# Mutating a minibinder against a Streptomyces RidA protein

The target was a RidA family protein from Streptomyces, possibly one domain of the full protein.

Target sequence: MSDAVRRVQSGSPWEEVFGFARAVAAGDRVVVGGTTSFKGTVLYGEGDPYEQTRVAIDSALAAIAEFGLGPESVIVTRLILTHARDVDAAGRAHQEVFGSVRPVMTLSVVSGFVDPRILVEVELEAYRGESA

The starting design was a 93-residue minibinder: MKILSLTIRVPWDEDDEEYLLDEIEKRLKEFAKKHGIPDKKVEKMWKSIKEEIEEVLEMEDEEEDIDLHFSFPFWKDGKLYLLLVTIEIEYEQ

Backbone model:
């Protein structure tokens, strides 16, 4: 395994516009930046916070899979919502994926995202290590 | 940042997918010209839209309306723009 920092792009045009990567691996740590239900330029789950959360989580997991890691390696998740009423939907999506993994989790409600159709943004961090 | 919004509503004609795509491309390019969006960026946007429409039409259940939602950020004259495009393809009997 290389000691070099490695980066993964996901095809989002924002990555080029602002000059960032979807995920960065440095040593044993992988960090995935804010991920929505956009795949490339297409929004999935318009008006549906559950679907937006599932697609975002799946896309974030696909990013860590580029480094050979799965859901069991996730140690932190952050769910960022625009409406408190959507907490049940986002939480259900998170429980379905991470219920047996149990990462540290933070959920917050913010005033909005740059694209107002985004209801949910997900961040996560993964760590390459042995289960205890 | 400046947000531009475009909704394109077209009827589906089961005999004529090519005309559907041509009409959407035409309306996208007319909107882009009106707002001074560079041709090179518009062609990239159109490629993305066309590919998604073609994919959805291949997988489509019969007789259902299709709603697609796109987002295209780009720089123009040192300012950030975000073009929101909604494509509504309506089934007609």
């Amino acid at each position: 395994m290389s000691d070099a920092v490695r980066r993964v792009q996901s095809g989002s045009p924002w990555e080029e516009v602002f000059g960032f990567a979807r995920a960065v691996a440095a040593g044993d740590r992988v960090v995935v930046g804010g991920t929505t239900s956009f795949k490339g330029t297409v929004l999935y789950g318009e008006g549906d916070p559950y679907e937006q959360t599932r697609v975002a989580i799946d896309s974030a997991l696909a990013a860590i899979a580029e480094f050979g890691l799965g859901p069991e390696s996730v140690i932190v998740t952050r769910l960022i919502l625009t409406h408190a009423r959507d907490v049940d939907a986002a939480g259900r999506a998170h429980q379905e994926v991470f219920g047996s993994v149990r990462p540290v989790m933070t959920l917050s409600v913010v005033s909005g995202f740059v694209d107002p159709r985004i209801l949910v943004e997900v961040e996560l961090e993964a760590y390459r290590g042995e289960s205890a | 940042m400046k947000i531009l919004s475009l909704t394109i509503r077209v009827p589906w004609d089961e005999d004529d997918e090519e005309y559907l795509l041509d009409e959407i491309e035409k309306r996208l390019k007319e909107f882009a010209k009106k707002h001074g969006i560079p041709d090179k960026k518009v062609e990239k946007m159109w490629k993305s839209i066309k590919e998604e429409i073609e994919e959805v039409l291949e997988m489509e259940d019969e007789e259902e309306d299709i709603d697609l939602h796109f987002s295209f950020p780009f720089w123009k004259d040192g300012k950030l723009y975000l073009l929101l495009v909604t494509i509504e393809i309506e089934y007609e009997q």

The site combined a helical patch on the target (P13, W14, V17 and F18) with two loop stretches, one running from F38 to E46 and the other from V114 to R117. The binder met it mainly with its second and third strands and its second helix.

All structures and binding outcomes here came from computation, and none was measured. Each trial was compared with the working design, meaning the best one up to that point.

## Trial 1: L84F

Binder L84, on the third strand, rested against target R117. The predicted effect of L84F on affinity was severely detrimental. The variant could not be placed reliably on the target, so there were no new contacts to read. A rigid ring may have been too bulky beside this loop.

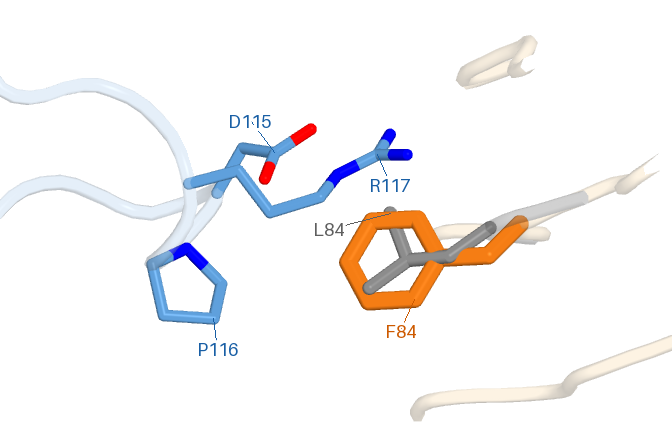
L84F near target D115, P116 and R117, with the old side chain in gray, the new one in orange and target residues in blue. Dashes in these pictures mark polar contacts in a single prediction; the discussion ignores those that don't recur across predictions.

## Trial 2: E52D + L68I + H69Y

Binder E52, on the second helix, touched target V42 and hydrogen-bonded to Y44. On the second strand, L68 had no lasting target contact, while H69 paired backbones with target L43 and leaned on L43 and E46. The triple mutant was expected to bind more avidly, and it became the working design.

D52 kept V42 but lost the bond to Y44, I68 grazed V42, and Y69 preserved the histidine's contacts. Elsewhere, binder S48 gained a hydrogen bond to target T41, and L84 reached target P116. The fit may have tightened overall, but no single mutation could take the credit.

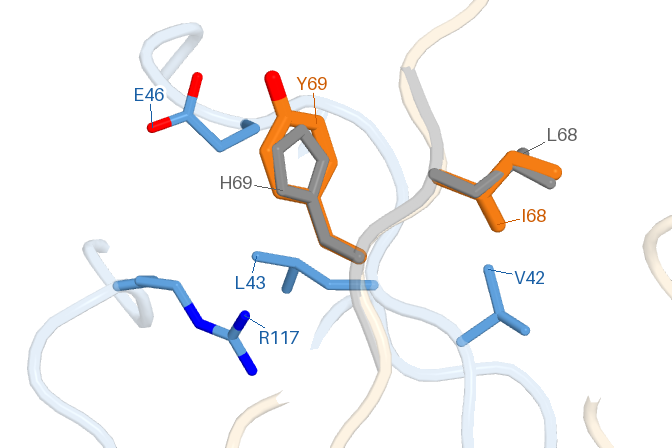
H69Y and L68I beside target V42, L43, E46 and R117.

## Trial 3: Y69W + L80R + L84I

Binder Y69 lay along target L43 and E46, while the third-strand leucines L80 and L84 met target W14 and F18, and P116 and R117, respectively. Carrying these mutations, the binder was probably far weaker than the working design. No dependable complex emerged. A charge against aromatic rings was one plausible cause, though the larger ring or the isoleucine could also have contributed.

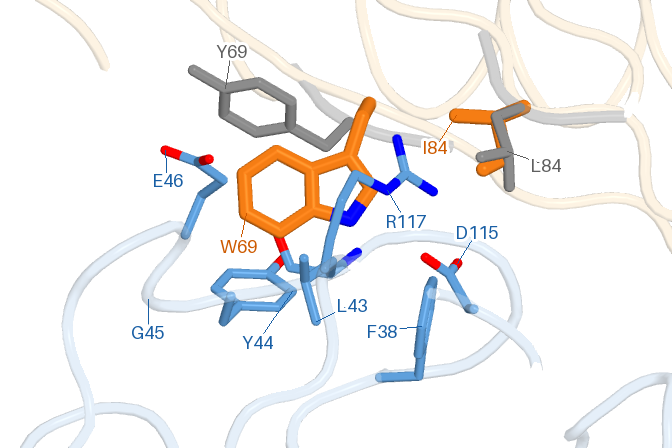
Y69W and L84I, laid onto the earlier design's pose, with target F38, L43, Y44, G45, E46, D115 and R117.

## Trial 4: P73G

Binder P73, on the second strand, nestled against target P13, W14 and V17. The computed verdict on P73G was strongly detrimental, and the binder's position became uncertain. Glycine removed both a nonpolar ring and a backbone restraint, either of which could have mattered.

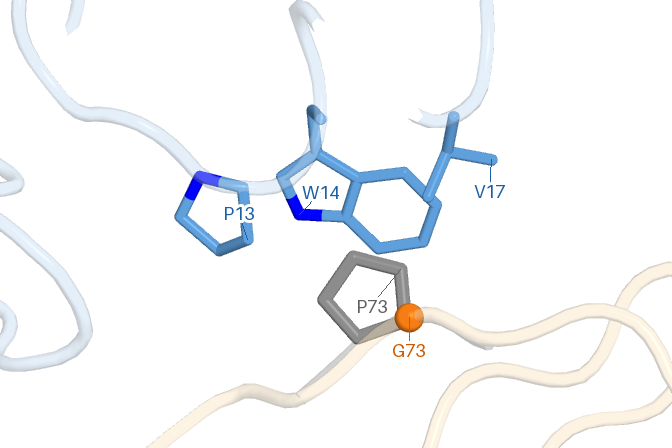
P73G facing target P13, W14 and V17.

## Trial 5: L20I

Binder L20 sat in the first helix, with no persistent target contact. With L20I, predicted affinity stayed about where it was. Isoleucine was equally uninvolved, as might be expected of a conservative swap away from the interface. The working design kept leucine.

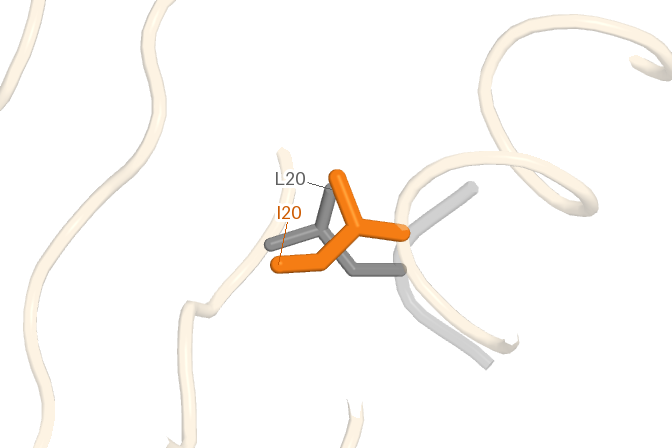
L20I, with no target residue close enough to draw.

## Trial 6: M59E

Binder M59, in the second helix, also had no regular partner on the target. M59E came out roughly neutral for modelled binding and was not kept. The glutamate found no partner either, so its charge apparently had little to act on.

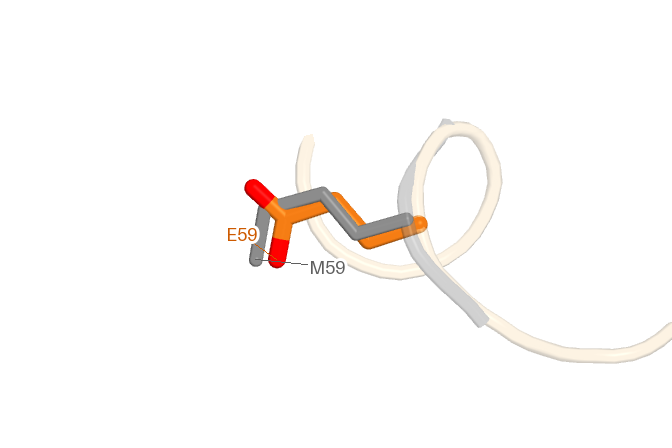
M59E, with no target residue near enough to show.

## Trial 7: L82F

Binder L82, on the third strand, lay against target W14 and D115, linking the helical patch to a loop. The expected effect of L82F on affinity was very harmful. No convincing bound arrangement was found, suggesting that the space could not take a phenyl ring.

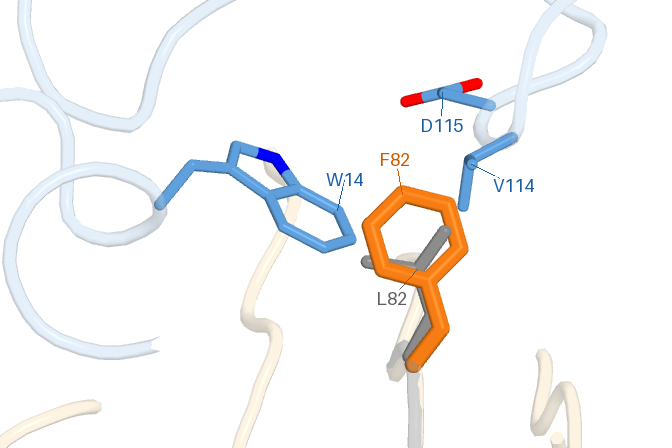
L82F among target W14, V114 and D115.

## Trial 8: L82A

The same leucine, between target W14 and D115, was cut back to alanine. This binder was predicted to hold the target far less avidly than the working design.

A82 still touched W14 but no longer reached D115. Binder M1 picked up W14, while S71 lost its hydrogen bond to target D115, W75 left target F18 and L84 left target P116. An underfilled space seemed to loosen the surrounding interface.

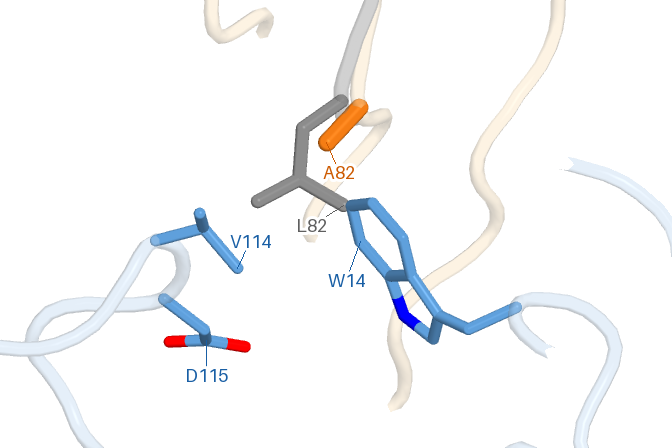
L82A with target W14, V114 and D115.

## Trial 9: L82W

Tryptophan next replaced binder L82 against target W14 and D115. The resulting binder was probably much weaker, and it had no well-defined placement. With both aromatics and alanine faring badly, the position appeared to need something close to leucine's size.

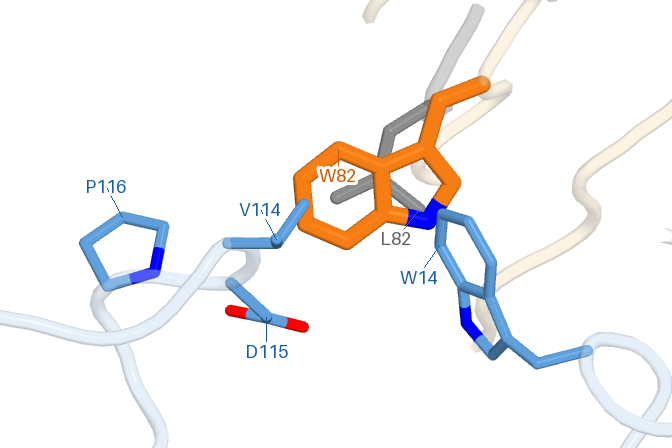
L82W beside target W14, V114, D115 and P116.

## Trial 10: F70Y

Binder F70, on the second strand, touched target T41 and V42, and its backbone hydrogen-bonded to target R117. F70Y was computed to be about inconsequential, so phenylalanine stayed. Y70 retained V42 and the backbone bond but not T41, and binder D52 slipped off V42. Those contacts evidently counted for little here.

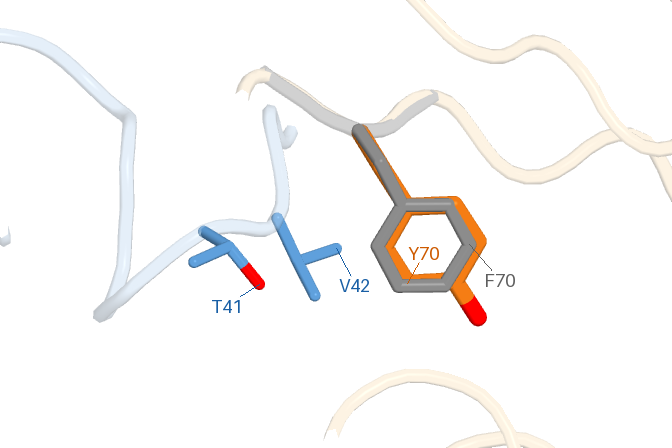
F70Y next to target T41 and V42.

## Trial 11: L84Y

In the working design, binder L84 rested on target P116 and R117. With L84Y, predicted affinity fell steeply, and no trustworthy complex remained. Tyrosine's hydroxyl offered no rescue over phenylalanine, consistent with too little room for a ring.

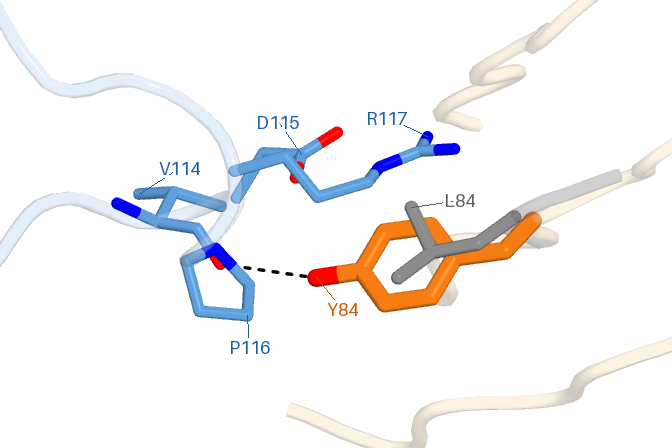
L84Y by target V114, D115, P116 and R117.

## Trial 12: F70L

Leucine replaced binder F70, which lay on target T41 and V42 and bonded through its backbone to R117. F70L proved highly favorable for modelled binding and was carried into the working design.

L70 kept those contacts, but its surroundings shifted. Binder I49 settled onto target T41, and D52 hydrogen-bonded to both the backbone and side chain of T41. The bonds from binder S48 to T41 and S71 to D115 disappeared, as did L84's contact with P116. A smaller side chain may have let the second helix sit more closely against the target loop.

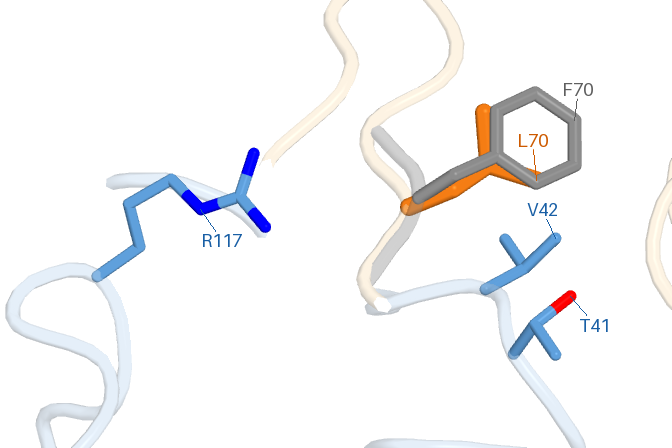
F70L with target T41, V42 and R117.

## Trial 13: P73V

Binder P73 still sat against target P13, W14 and V17. The predicted effect of P73V on affinity was detrimental. Valine reached the same residues, and binder L80 and L82 even gained target V17 and V114, respectively, so the contacts did not explain the decline. Proline's shape or rigidity, which glycine also lacked, may have been what counted.

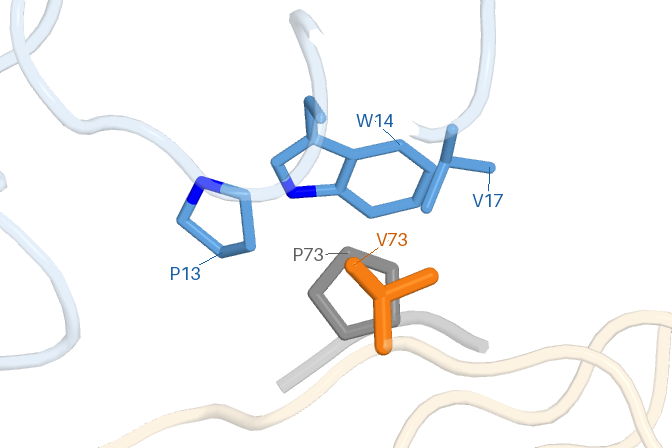
P73V against target P13, W14 and V17.

## Trial 14: L80V

Binder L80 covered target W14 and F18. With L80V, the binder was expected to bind about as avidly as before. Valine touched both rings, suggesting that a shorter nonpolar side chain sufficed. The working design retained leucine.

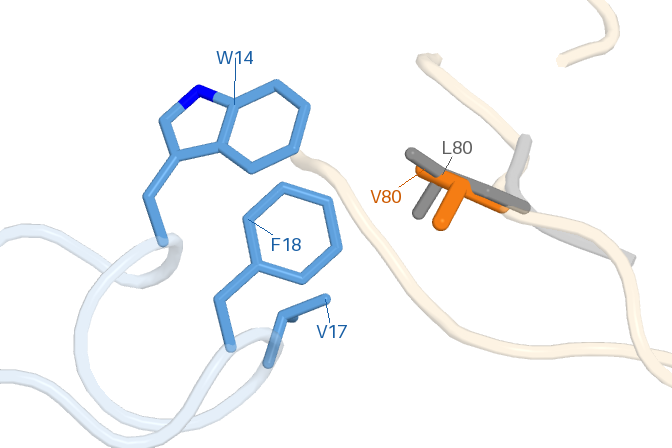
L80V near target W14, V17 and F18.

## Trial 15: Y69M

Binder Y69 now paired backbones with target L43 and leaned on E46. Carrying Y69M, the binder was probably weaker than the working design. Methionine kept both interactions, leaving no lost contact to blame. A flat ring perhaps covered this surface better than a flexible chain.

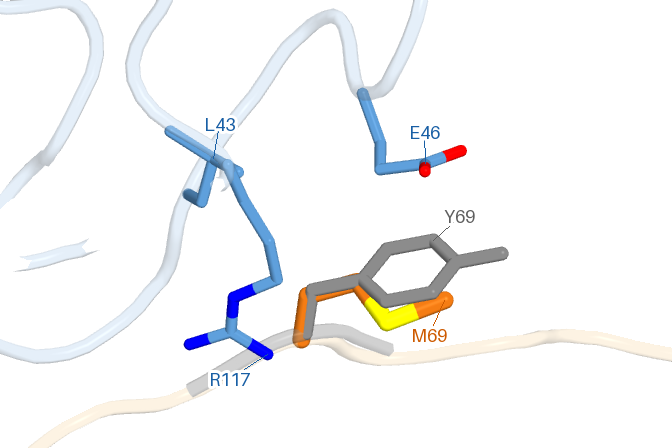
Y69M alongside target L43, E46 and R117.

## Trial 16: L82K

Lysine took the place of binder L82, the neighbor of target W14 and D115. The computed verdict was heavily detrimental, with no credible binding geometry. Although D115 offered an opposite charge, partly burying lysine beside W14 may have cost more than a salt bridge could repay.

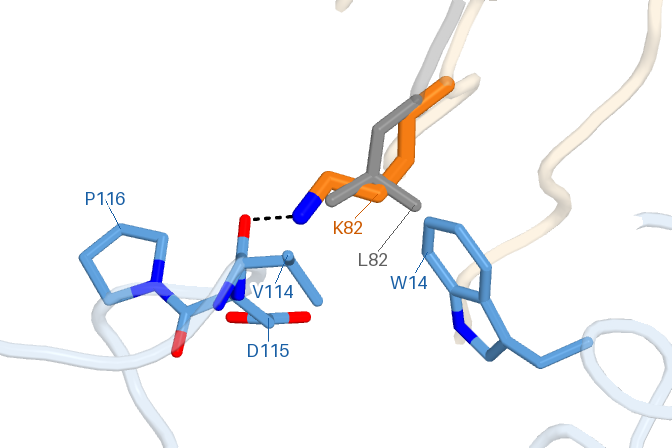
L82K among target W14, V114, D115 and P116.

## Trial 17: L80K

Binder L80, against target W14 and F18, also became lysine. With L80K, modelled affinity dropped sharply. K80 held F18 but lost W14, and binder W75 came away from F18. New contacts from binder M1 to W14 and L84 to P116 did not compensate. Given that valine was tolerated, the likely problem was charge on a nonpolar patch.

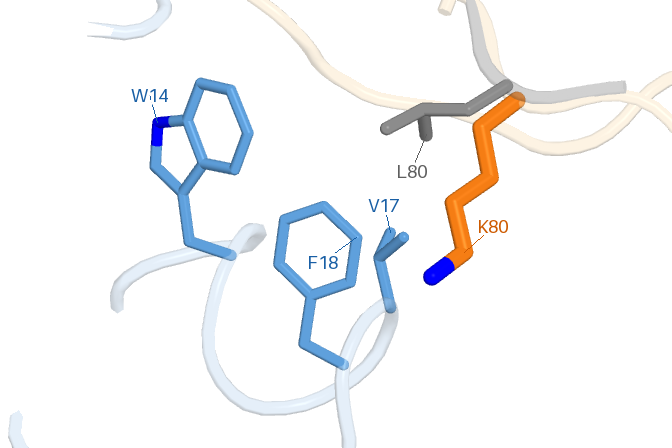
L80K facing target W14, V17 and F18.

## Trial 18: L70V

Binder L70 touched target T41 and V42, with its backbone bonded to R117. L70V was favorable for predicted binding and entered the working design.

V70 kept only the backbone bond, and binder V56 also left target V42, so added contact could not account for the gain. Valine's preference for strands, or a further easing of crowding, may have helped.

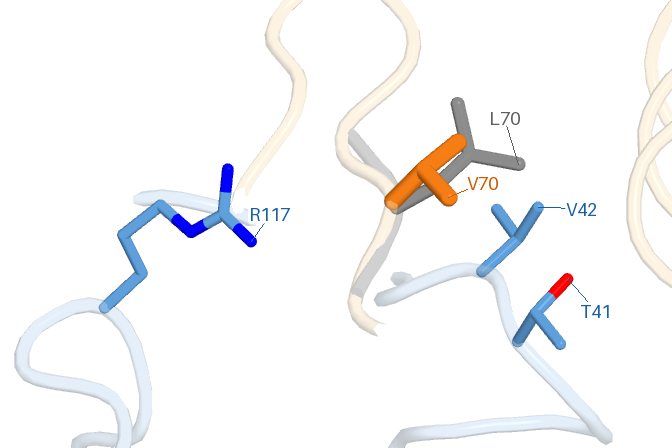
L70V beside target T41, V42 and R117.

## Trial 19: D52E + L80Y + L82I

Binder D52 touched target G40 and V42 and hydrogen-bonded to T41. L80 met target W14 and F18, and L82 met W14 and D115. The expected effect of the combined mutations on affinity was strongly detrimental, and none was kept.

E52 traded the T41 bonds for one to Y44 and lost G40. Y80 shifted from W14 to V17 while keeping F18, and I82 retained leucine's partners. Among other shifts, binder I49, I68 and F72 lost target T41, V42 and P13, respectively, while S48 regained its T41 bond. Disruption around T41 or W14 could have been responsible, but the mutations were not tested separately.

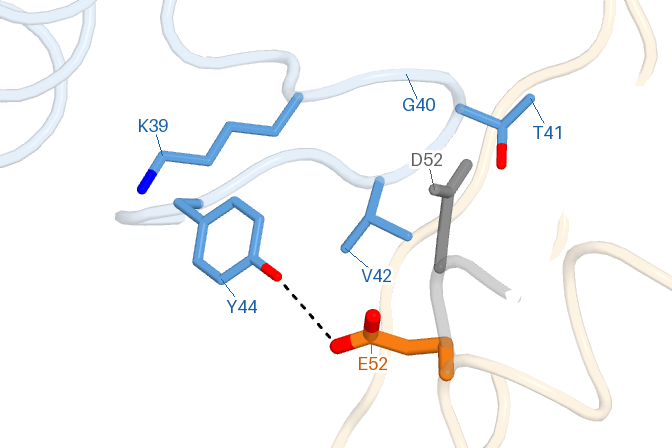
D52E with target K39, G40, T41, V42 and Y44.

## The resulting design

The best design came from trial 18 and carried E52D + L68I + H69Y + F70V. It was predicted to bind far better than the start, with a confidently modelled interface.

Final sequence: MKILSLTIRVPWDEDDEEYLLDEIEKRLKEFAKKHGIPDKKVEKMWKSIKEDIEEVLEMEDEEEDIDIYVSFPFWKDGKLYLLLVTIEIEYEQ

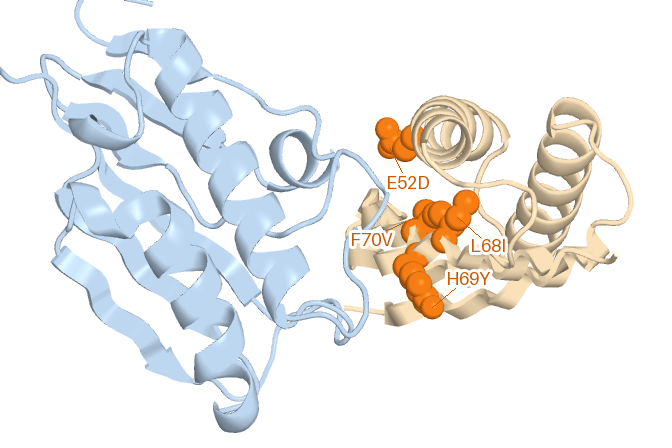
The whole final complex, with the target in pale blue, the binder in pale orange and side chains that differ from the start as orange spheres.

## What this target wanted

The predictions favored a binder strand held by backbone hydrogen bonds: Y69 to target L43, S71 to T41, and V70, along with V85 on the next strand, to R117. At binder position 70, smaller was better, with valine ahead of leucine and both ahead of the aromatics. Tyrosine beat methionine at 69. Binder D52 and I49 engaged target T41, although aspartate's own contribution was never isolated.

Against the target's helical patch, the predictions favored proline at binder position 73, leucine or valine at 80, and leucine at 82, with W75 alongside on target V17 and F18. Leucine also suited position 84, next to target R117.

The choices predicted to weaken binding were aromatics at binder positions 82 and 84, lysine at 80 or 82, alanine at 82, and glycine or valine at 73. The swaps at 20 and 59, away from the interface, made little predicted difference.